We began with a nanobody of 122 residues, modelled against the small ribosomal subunit protein bS6 from Dehalococcoides.

The target: MAASELLKSRVENLRDYELVVILTTDTPKEKVEAILEGISKTIAEKDGSFTEVNHWGKRKLAYLIGRYGEGYYVFIKMKAKPSSIRKINADLRISEQVIRHMAINMDEE

The starting binder: EVQLVESGGGLVQPGGSLRLSCAASGFTKRVTEMGWFRQAPGQEREFVALIQRYSDITDYEDSAKGRFTISRDNAKNTVYLQMNSLKPEDTGVYFCAAIYLSREGKGIEVYWGQGTQVTVSS

Co-folded model of the target and the binder:
């Protein structure tokens, strides 16, 4: 039964997601790449992949977040299972370099 | 079209309370956050509070912490700002904002309401 439940959870369908990650502007380039690689590995464990990665770069925030008036924006399109997105949300929420993140399931109404 | 209608502003004495409401319609899934900004005469619009649409995350500017509470009622598609212990420096026009992720690489953009006046004066 436990193995059957695990198999069912791994059969969930890939969905189209858009993810924006806004990083502190003082985050080193190497750390930015490490964060993106961590996301990529997380979705790859369940057959997900990036379909597009756009570094939108430094942009003024629509509002100040703590001491930050600017952020470094990365826009990602991906195919991923919802369970992978839940893990990504949890990981990014506690990351010190991530000011804000937003994931949108493009397949749901 | 996204429409934001604020209400609840007014004149109040220092130490008083007001509750602002923002009724929203026409949202796409790309509206990810809603919040409140304020603008005093001669100043730029300042962030006050925000609440995420797809989580329970809230955020406040420093002077609002402990005095203001943002909340939402999903059934009414409405966001509220409870303002307690109001001070003269809280005076300004309060704008409801819907924050959305632009599809065209412009990043995060904002829909604004018309604003509601809050005046804290003896």
């Amino acid at each position: 039964m436990a193995a059957s439940e695990l198999l069912k959870s791994r059969v969930e369908n890939l969905r189209d997601y858009e993810l924006v990650v806004i990083l502190t502007t003082d985050t080193p380039k190497e750390k930015v790449e490490a964060i993106l690689e961590g996301i990529s590995k997380t979705i790859a464990e369940k057959d997900g992949s990036f379909t597009e990665v756009n570094h939108w770069g430094k942009r003024k925030l629509a509002y100040l977040i703590g001491r930050y008036g600017e952020g470094y924006y990365v826009f990602i399109k991906m195919k991923a299972k919802p369970s992978s997105i839940r893990k990504i949300n949890a990981d990014l929420r506690i990351s010190e370099q991530v000011i804000r993140h937003m994931a949108i399931n493009m397949d749901e109404e | 079209e996204v429409q934001l209608v604020e209400s609840g502003g007014g004149l109040v004495q220092p130490g008083g309370s007001l509750r602002l409401s923002c009724a929203a319609s026409g949202f796409t899934k790309r509206v990810t956050e809603m919040g409140w900004f304020r603008q005093a005469p001669g100043q730029e619009r300042e962030f006050v509070a925000l609440i995420q649409r797809y989580s329970d995350i809230t955020d406040y500017e420093d002077s609002a912490k402990g005095r203001f509470t943002i909340s939402r009622d999903n059934a009414k598609n409405t966001v509220y700002l409870q303002m307690n212990s109001l001070k003269p420096e809280d005076t300004g026009v309060y704008f409801c904002a819907a924050i959305y992720l632009s599809r065209e690489g412009k990043g995060i953009e904002v829909y604004w309401g018309q604003g509601t006046q809050v005046t804290v004066s003896s």

The nanobody lay across the target's strands and neighbouring loops. Numbering sequentially along each chain, its Phe37, Phe47, Leu50 and Ile99 gathered around target Tyr63, while Leu101 in CDR3 covered a hydrophobic patch on the strands. Salt bridges joined binder Glu33 and Asp59 to target Arg100, and binder Arg30 to target Glu18.

All structures and outcomes here were computed rather than measured, with each effect judged by comparing predicted interfaces. Each trial made substitutions in the best design so far, which I'll call the template.

## Trial 1: K29F/R30P/L101N

In CDR1, Lys29 lay against target Ile104, Met106 and Glu109, and Arg30 paired with target Glu18. Binder Leu101 touched target Val20, Trp56, Phe75 and Ile104. The binder carrying K29F/R30P/L101N was predicted to fall far short of the template. It could not be placed reliably on the target. Lost charge pairing, a constrained loop or lost hydrophobic packing could each have contributed.

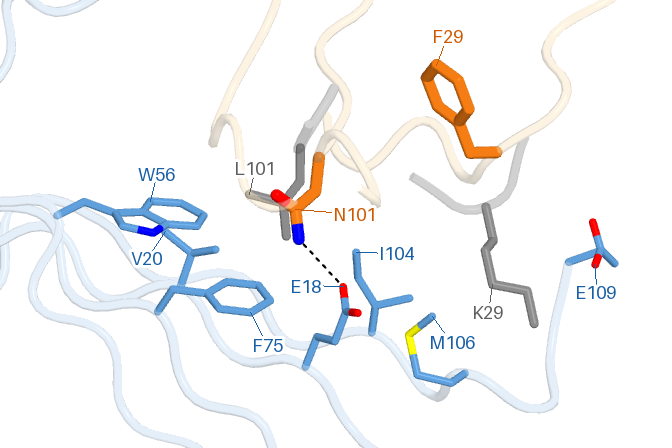
L101N and K29F near target Val20, Trp56, Ile104 and Met106, with old side chains gray, new ones orange and target residues blue. Throughout, dashed lines are the polar contacts of just the one model drawn; some don't hold up in repeat predictions, and the text doesn't count them.

## Trial 2: T32V/L50Q/D59G

Binder Thr32 rested on target Met102 and Ile104, while Leu50 and Asp59 in CDR2 met target Tyr63 and Arg100, respectively. The T32V/L50Q/D59G variant showed poorer predicted binding. Its position was uncertain. Glycine could not have kept the salt bridge, but that loss was not separable from the other changes.

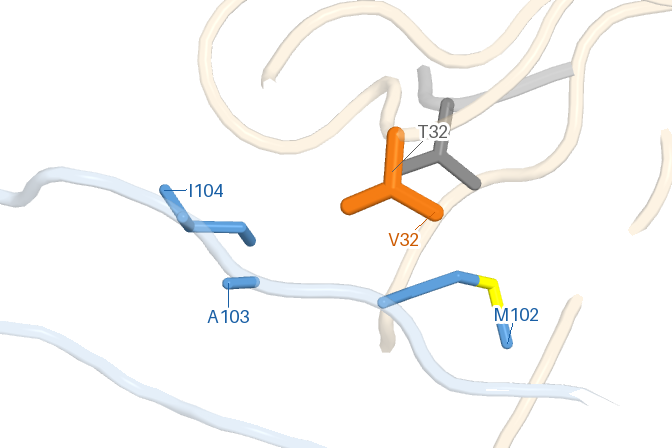
T32V beside target Met102, Ala103 and Ile104.

## Trial 3: D59E

Here binder Asp59, a partner of target Arg100, was lengthened by one carbon. For D59E, computed affinity roughly matched the template's. Glutamate kept the salt bridge, and binder Phe47 picked up target Ile65. The site seemed to accept either acid, and the template kept aspartate.

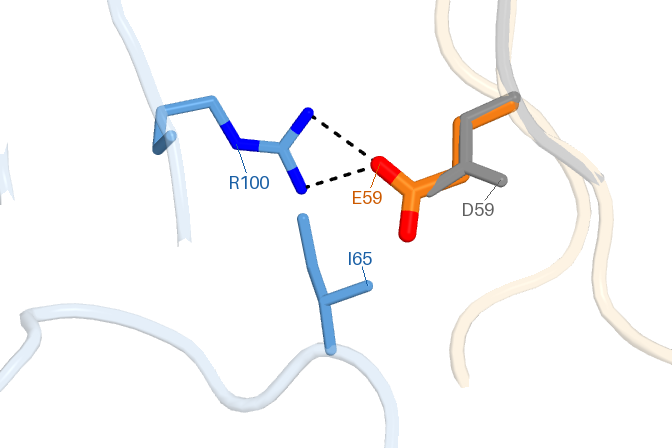
D59E with target Ile65 and Arg100, the old binder laid onto the new pose.

## Trial 4: K29Q/E33D/L50T

Binder Lys29 held the target's tail, binder Glu33 bonded to target Tyr63 and Arg100, and binder Leu50 leaned on that same tyrosine. With K29Q/E33D/L50T, predicted binding weakened sharply. No dependable arrangement emerged. The shorter aspartate and threonine may have fallen short of their partners, though the missing lysine could also have mattered.

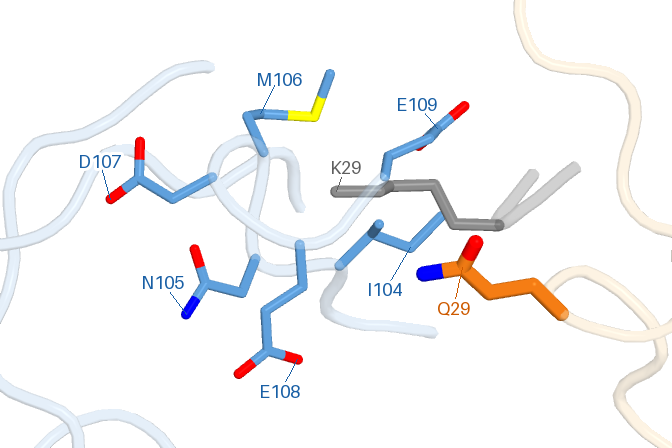
K29Q alongside the target stretch from Ile104 to Glu109.

## Trial 5: L50P

Let's talk about L50P, which replaced the CDR2 leucine against target Tyr63. It hurt predicted binding badly, leaving no trustworthy view of the contacts. Proline lacks a backbone amide hydrogen and restricts the chain, so it may have distorted the binder surface that received the tyrosine.

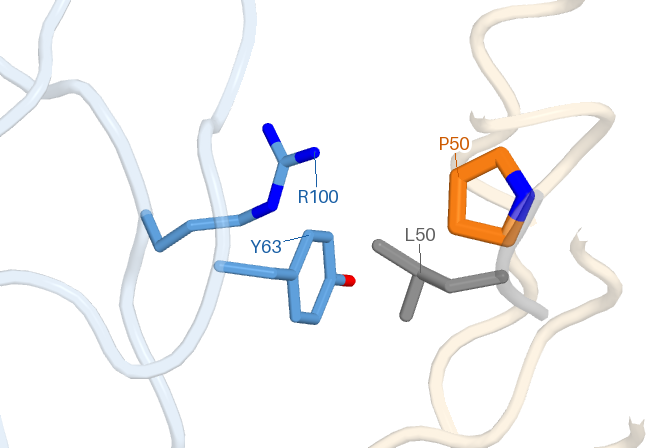
L50P near target Tyr63 and Arg100.

## Trial 6: E33R

Glu33 in CDR1 hydrogen-bonded to target Tyr63 and paired with target Arg100. The binder carrying E33R was predicted to underperform the template by a wide margin. Its placement was unresolved, but the charge reversal probably turned attraction to that arginine into repulsion.

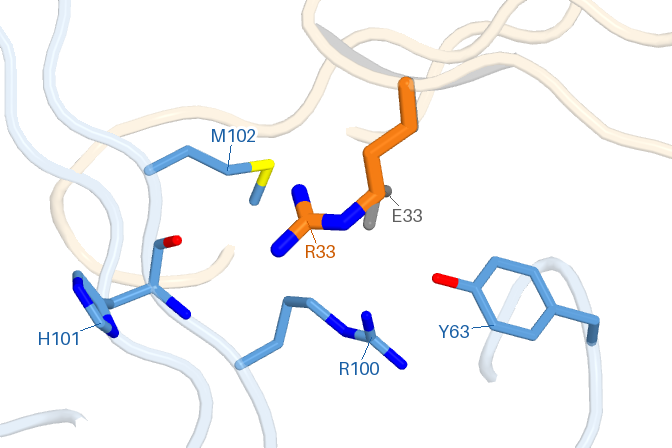
E33R near target Tyr63 and Arg100, the variant laid onto the earlier design's pose.

## Trial 7: S102N

Ser102 in CDR3 only grazed target Trp56. The S102N variant showed far better predicted binding and became the template. Asparagine also made only slight contact, and the changes lay elsewhere. Binder Arg103 gained a salt bridge to target Glu18 and packing against target Phe75, binder Ile57 reached target Asn89, and binder Gly105 lost its backbone hydrogen bond to target Arg59. The benefit was probably indirect, through a rearranged loop.

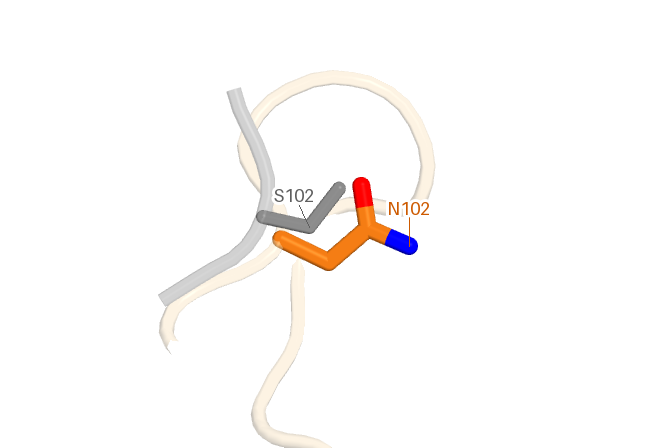
S102N, with no target residue close enough to be drawn.

## Trial 8: Q52L

Gln52 in CDR2 hydrogen-bonded to the backbone of target His101. For Q52L, computed affinity decreased relative to the template. Leucine merely brushed target Arg100 and His101, and binder Arg30 and Leu101 both came off target Ile104. A nonpolar side chain could not replace the hydrogen bond, which may explain part of the loss.

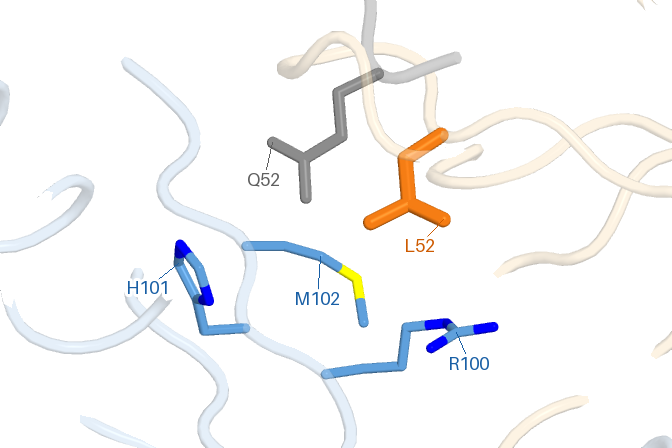
Q52L beside target Arg100, His101 and Met102.

## Trial 9: L101W

Binder Leu101 sat among target Val20, Trp56, Phe75 and Ile104. With L101W, predicted binding weakened greatly. Tryptophan retained target Val20 and Trp56 but lost the others. The larger ring apparently fitted this patch poorly, despite being hydrophobic.

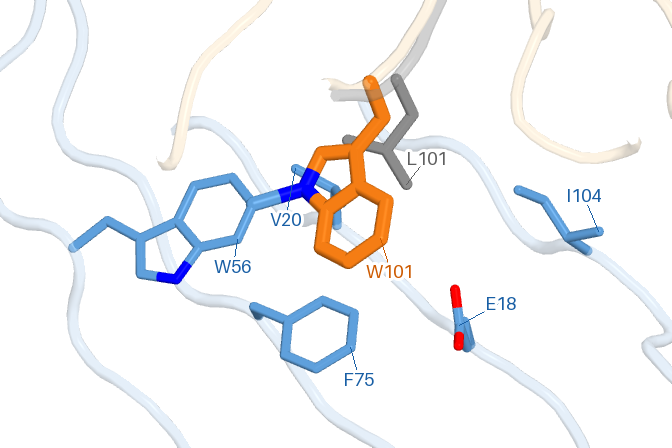
L101W among target Val20, Trp56, Phe75 and Ile104.

## Trial 10: R103V

Let's talk about R103V. This CDR3 arginine paired with target Glu18 and lay on target Phe75, but also sat near the target's positive Lys77. The substitution helped predicted binding and was carried forward. Valine nestled against target Trp56 and Phe75, although binder Leu101 lost target Ile104. Relief from charge repulsion and a compact fit against the aromatic rings probably outweighed the lost salt bridge.

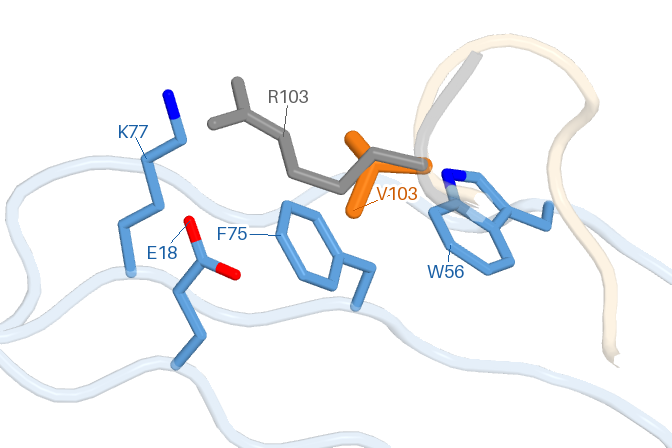
R103V with target Glu18, Trp56, Phe75 and Lys77.

## Trial 11: Y54R/I57E/I108P

In CDR2, Tyr54 touched target Ile104, and Ile57 touched target Asn89 and Arg93. Ile108 in CDR3 by now only skimmed target Tyr73 and its surroundings. The binder carrying Y54R/I57E/I108P was predicted to outperform the template, and replaced it.

The new arginine kept target Ile104 and paired with target Glu108, the glutamate paired with Arg93 on a target helix, and the proline settled on target Tyr73. Binder Glu33 and Asp59 gained hydrogen bonds to target Tyr63, while binder Gln52 lost its hydrogen bond and binder Leu101 left target Trp56 and Phe75. Complementary charges plausibly helped, but no substitution could be credited alone.

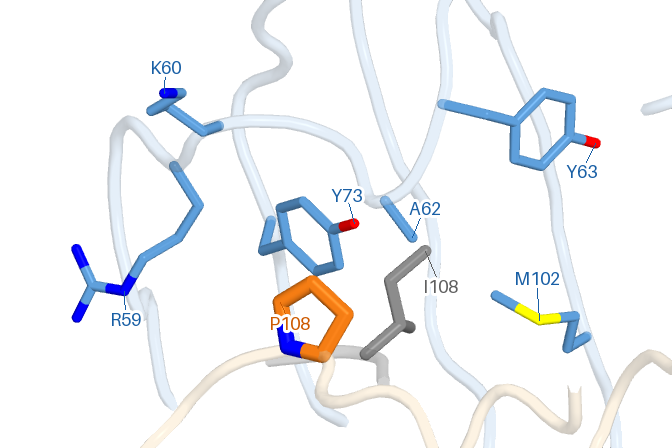
I108P near target Ala62, Tyr63, Tyr73 and Met102.

## Trial 12: P108W

Binder Pro108 rested against target Tyr73. The P108W variant showed much poorer predicted binding. Tryptophan reached both Tyr73 and Met102 on the target, and binder Leu101 recovered its aromatic neighbours. However, binder Glu33 lost its bond to target Tyr63, and binder Arg54 lost target Ile104 and Glu108. The bulk may have shifted the binder, adding local packing at the expense of polar contacts.

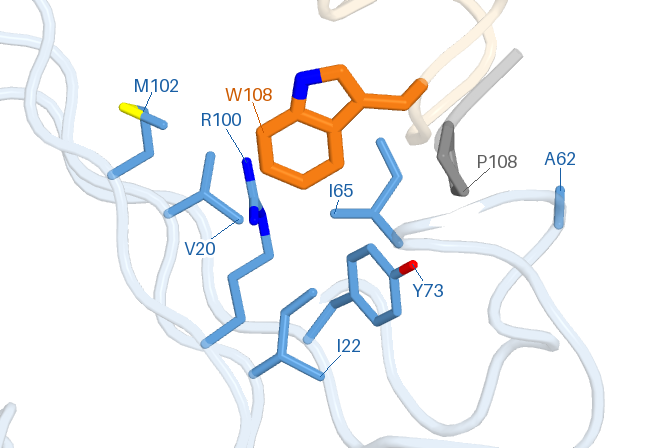
P108W with target Tyr73, Arg100 and Met102.

## Trial 13: K106R

Lys106 in CDR3 lay along target Trp56, its backbone hydrogen-bonded to target Arg59. For K106R, computed affinity was about level with the template, which stayed unchanged. Arginine preserved both contacts, suggesting that either long, positive side chain served.

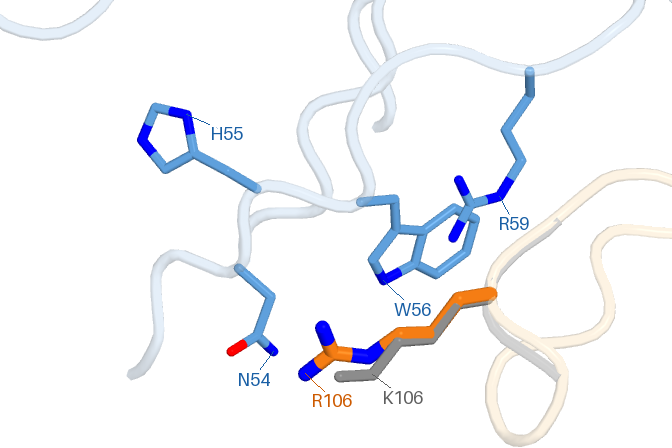
K106R beside target Trp56 and Arg59.

## Trial 14: K106L

The same binder lysine, against target Trp56 and Arg59, next became leucine. With K106L, predicted binding weakened. Both local contacts survived and binder Pro108 gained target Arg59, but binder Arg54 lost its salt bridge to target Glu108. The local contacts did not explain the decline, though that distant loss may have contributed.

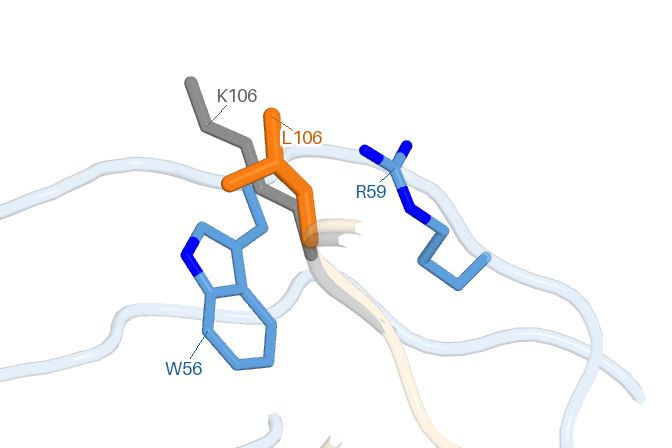
K106L with target Trp56 and Arg59.

## Trial 15: R30L

Let's talk about R30L, at the CDR1 arginine paired with target Glu18. It hurt predicted binding. Leucine scarcely reached target Glu18 and Ile104, and binder Lys29 and Arg54 each lost a contact with target Glu108. Binder Leu101 regained target Trp56, but that seemed a poor exchange for the charge pairs.

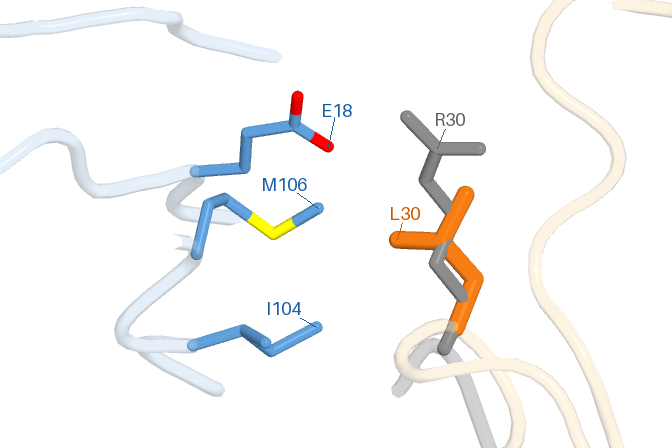
R30L near target Glu18, Ile104 and Met106.

## Trial 16: L101N

In this template, binder Leu101 packed against only target Val20. The binder carrying L101N was predicted to bind far less well than the template. Asparagine hardly met that valine, binder Lys29 and Arg54 lost contacts with target Glu108, and binder Asp59 lost its hydrogen bond to target Tyr63. A polar amide probably suited the hydrophobic patch badly. Together with the tryptophan result, this suggested that both size and polarity mattered.

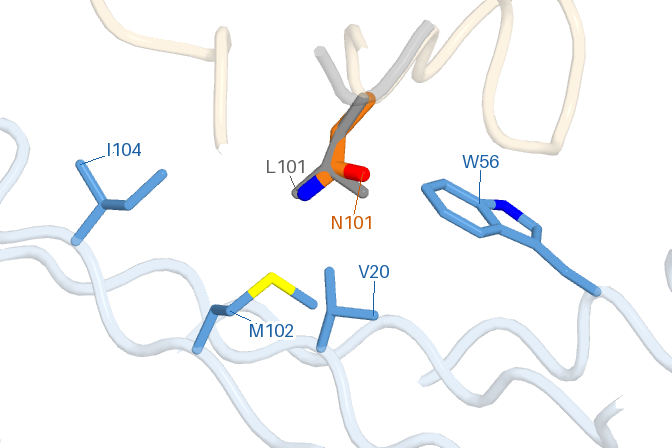
L101N among target Val20, Trp56, Met102 and Ile104.

## Trial 17: K29Y/D59I/P108W

Binder Lys29 hydrogen-bonded to the target backbone at Met106 and Glu108, binder Asp59 engaged target Tyr63 and Arg100, and binder Pro108 touched target Tyr73. The K29Y/D59I/P108W variant showed far poorer predicted binding. Tyrosine lay on target Ile104 and Met106 without those hydrogen bonds, isoleucine only grazed target Arg100, and tryptophan covered target Tyr73 and Met102. P108W had been very costly alone, so the others' share remained unclear.

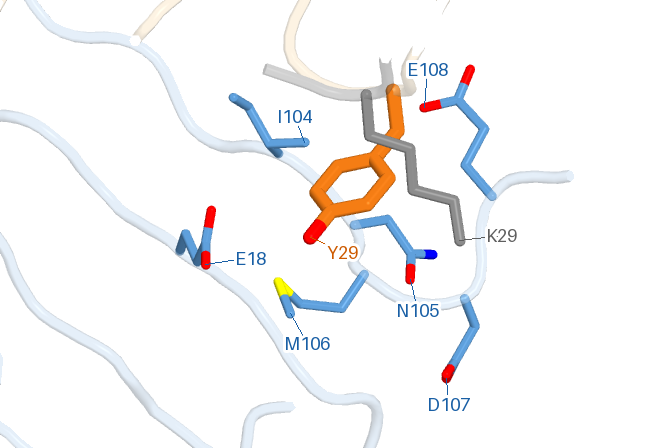
K29Y beside target Ile104, Met106 and Glu108.

## Trial 18: Q52I

Binder Gln52 now made only glancing contact with target Arg100 and Met102. For Q52I, computed affinity fell below the template's. Isoleucine pressed against target Arg100, and some packing was gained elsewhere, but binder Asp59 lost its hydrogen bond to target Tyr63, and binder Lys29 and Arg54 lost packing on target Glu108 and Ile104, respectively. As with leucine, a branched hydrophobic residue seemed to unsettle this polar neighbourhood.

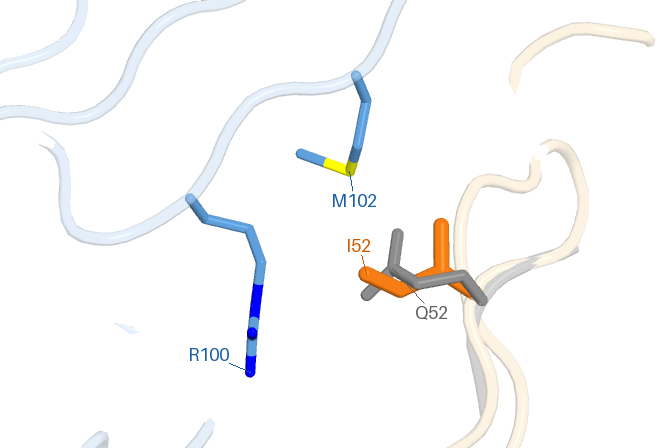
Q52I beside target Arg100 and Met102.

## Trial 19: Q52Y/D59Y/G107I

Binder Gln52 sat lightly against target Arg100, binder Asp59 bonded to that arginine and target Tyr63, and Gly107 in CDR3 skimmed target Trp56 and Arg59. With Q52Y/D59Y/G107I, predicted binding weakened severely. Both tyrosines leaned on target Arg100, while isoleucine added little contact. Binder Arg54 also lost target Glu108, and binder Ile99 lost target Ala62. Missing salt bridges, crowding or a less flexible loop could all have played a part.

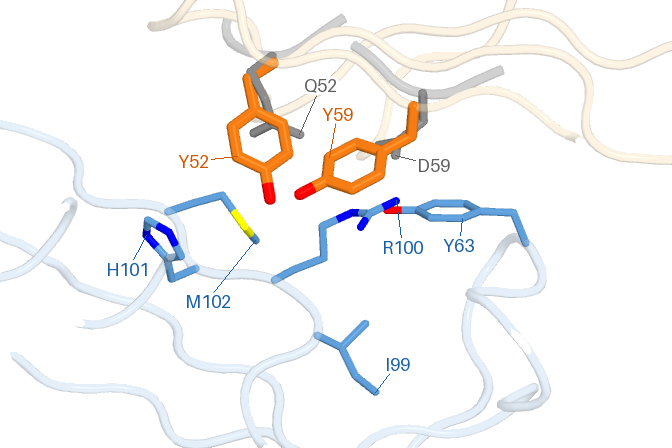
D59Y and Q52Y around target Tyr63, Arg100 and Met102.

## What the target wanted

The best design came from trial 11 and carried Y54R/I57E/S102N/R103V/I108P. It was predicted to bind far better than the start, with a confidently modelled interface.

Its sequence: EVQLVESGGGLVQPGGSLRLSCAASGFTKRVTEMGWFRQAPGQEREFVALIQRRSDETDYEDSAKGRFTISRDNAKNTVYLQMNSLKPEDTGVYFCAAIYLNVEGKGPEVYWGQGTQVTVSS

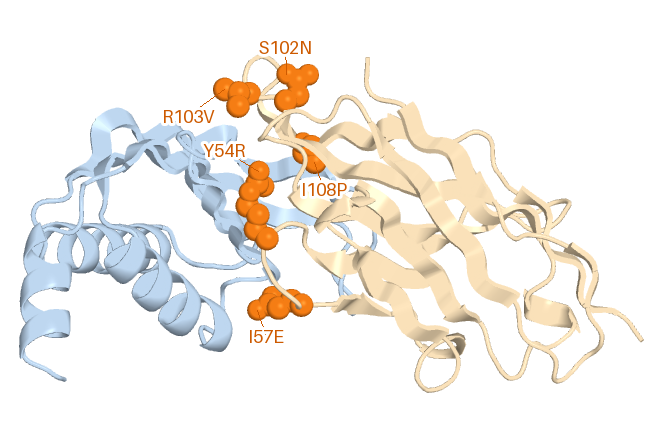
The whole final complex, with the target pale blue, the binder pale orange and side chains that differ from the start as orange spheres.

The predictions favored a binder that surrounded target Tyr63 with hydrophobic residues, namely its Phe37, Phe47, Leu50 and Ile99. Over the target's strands, they favored modest nonpolar side chains in CDR3: Leu101 on target Val20, Val103 on target Trp56 and Phe75 and, as part of a combined change, Pro108 on target Tyr73. Binder Asn102 appeared to help indirectly.

Around that packing, they favored matching charges: acids at binder positions 33 and 59 for target Arg100, arginine at 30 for target Glu18, and the jointly introduced Arg54 and Glu57 for target Glu108 and Arg93. Binder Lys29 held the backbone of the target's tail, glutamine fared best at binder position 52, and lysine or arginine served at 106.

On the binder, they argued against tryptophan at 101 or 108, asparagine at 101, proline at 50, a positive charge at 33, and hydrophobic replacements at 30, 52 or 106. Extra packing was generally a poor bargain in these predictions when it came at the expense of the surrounding polar contacts.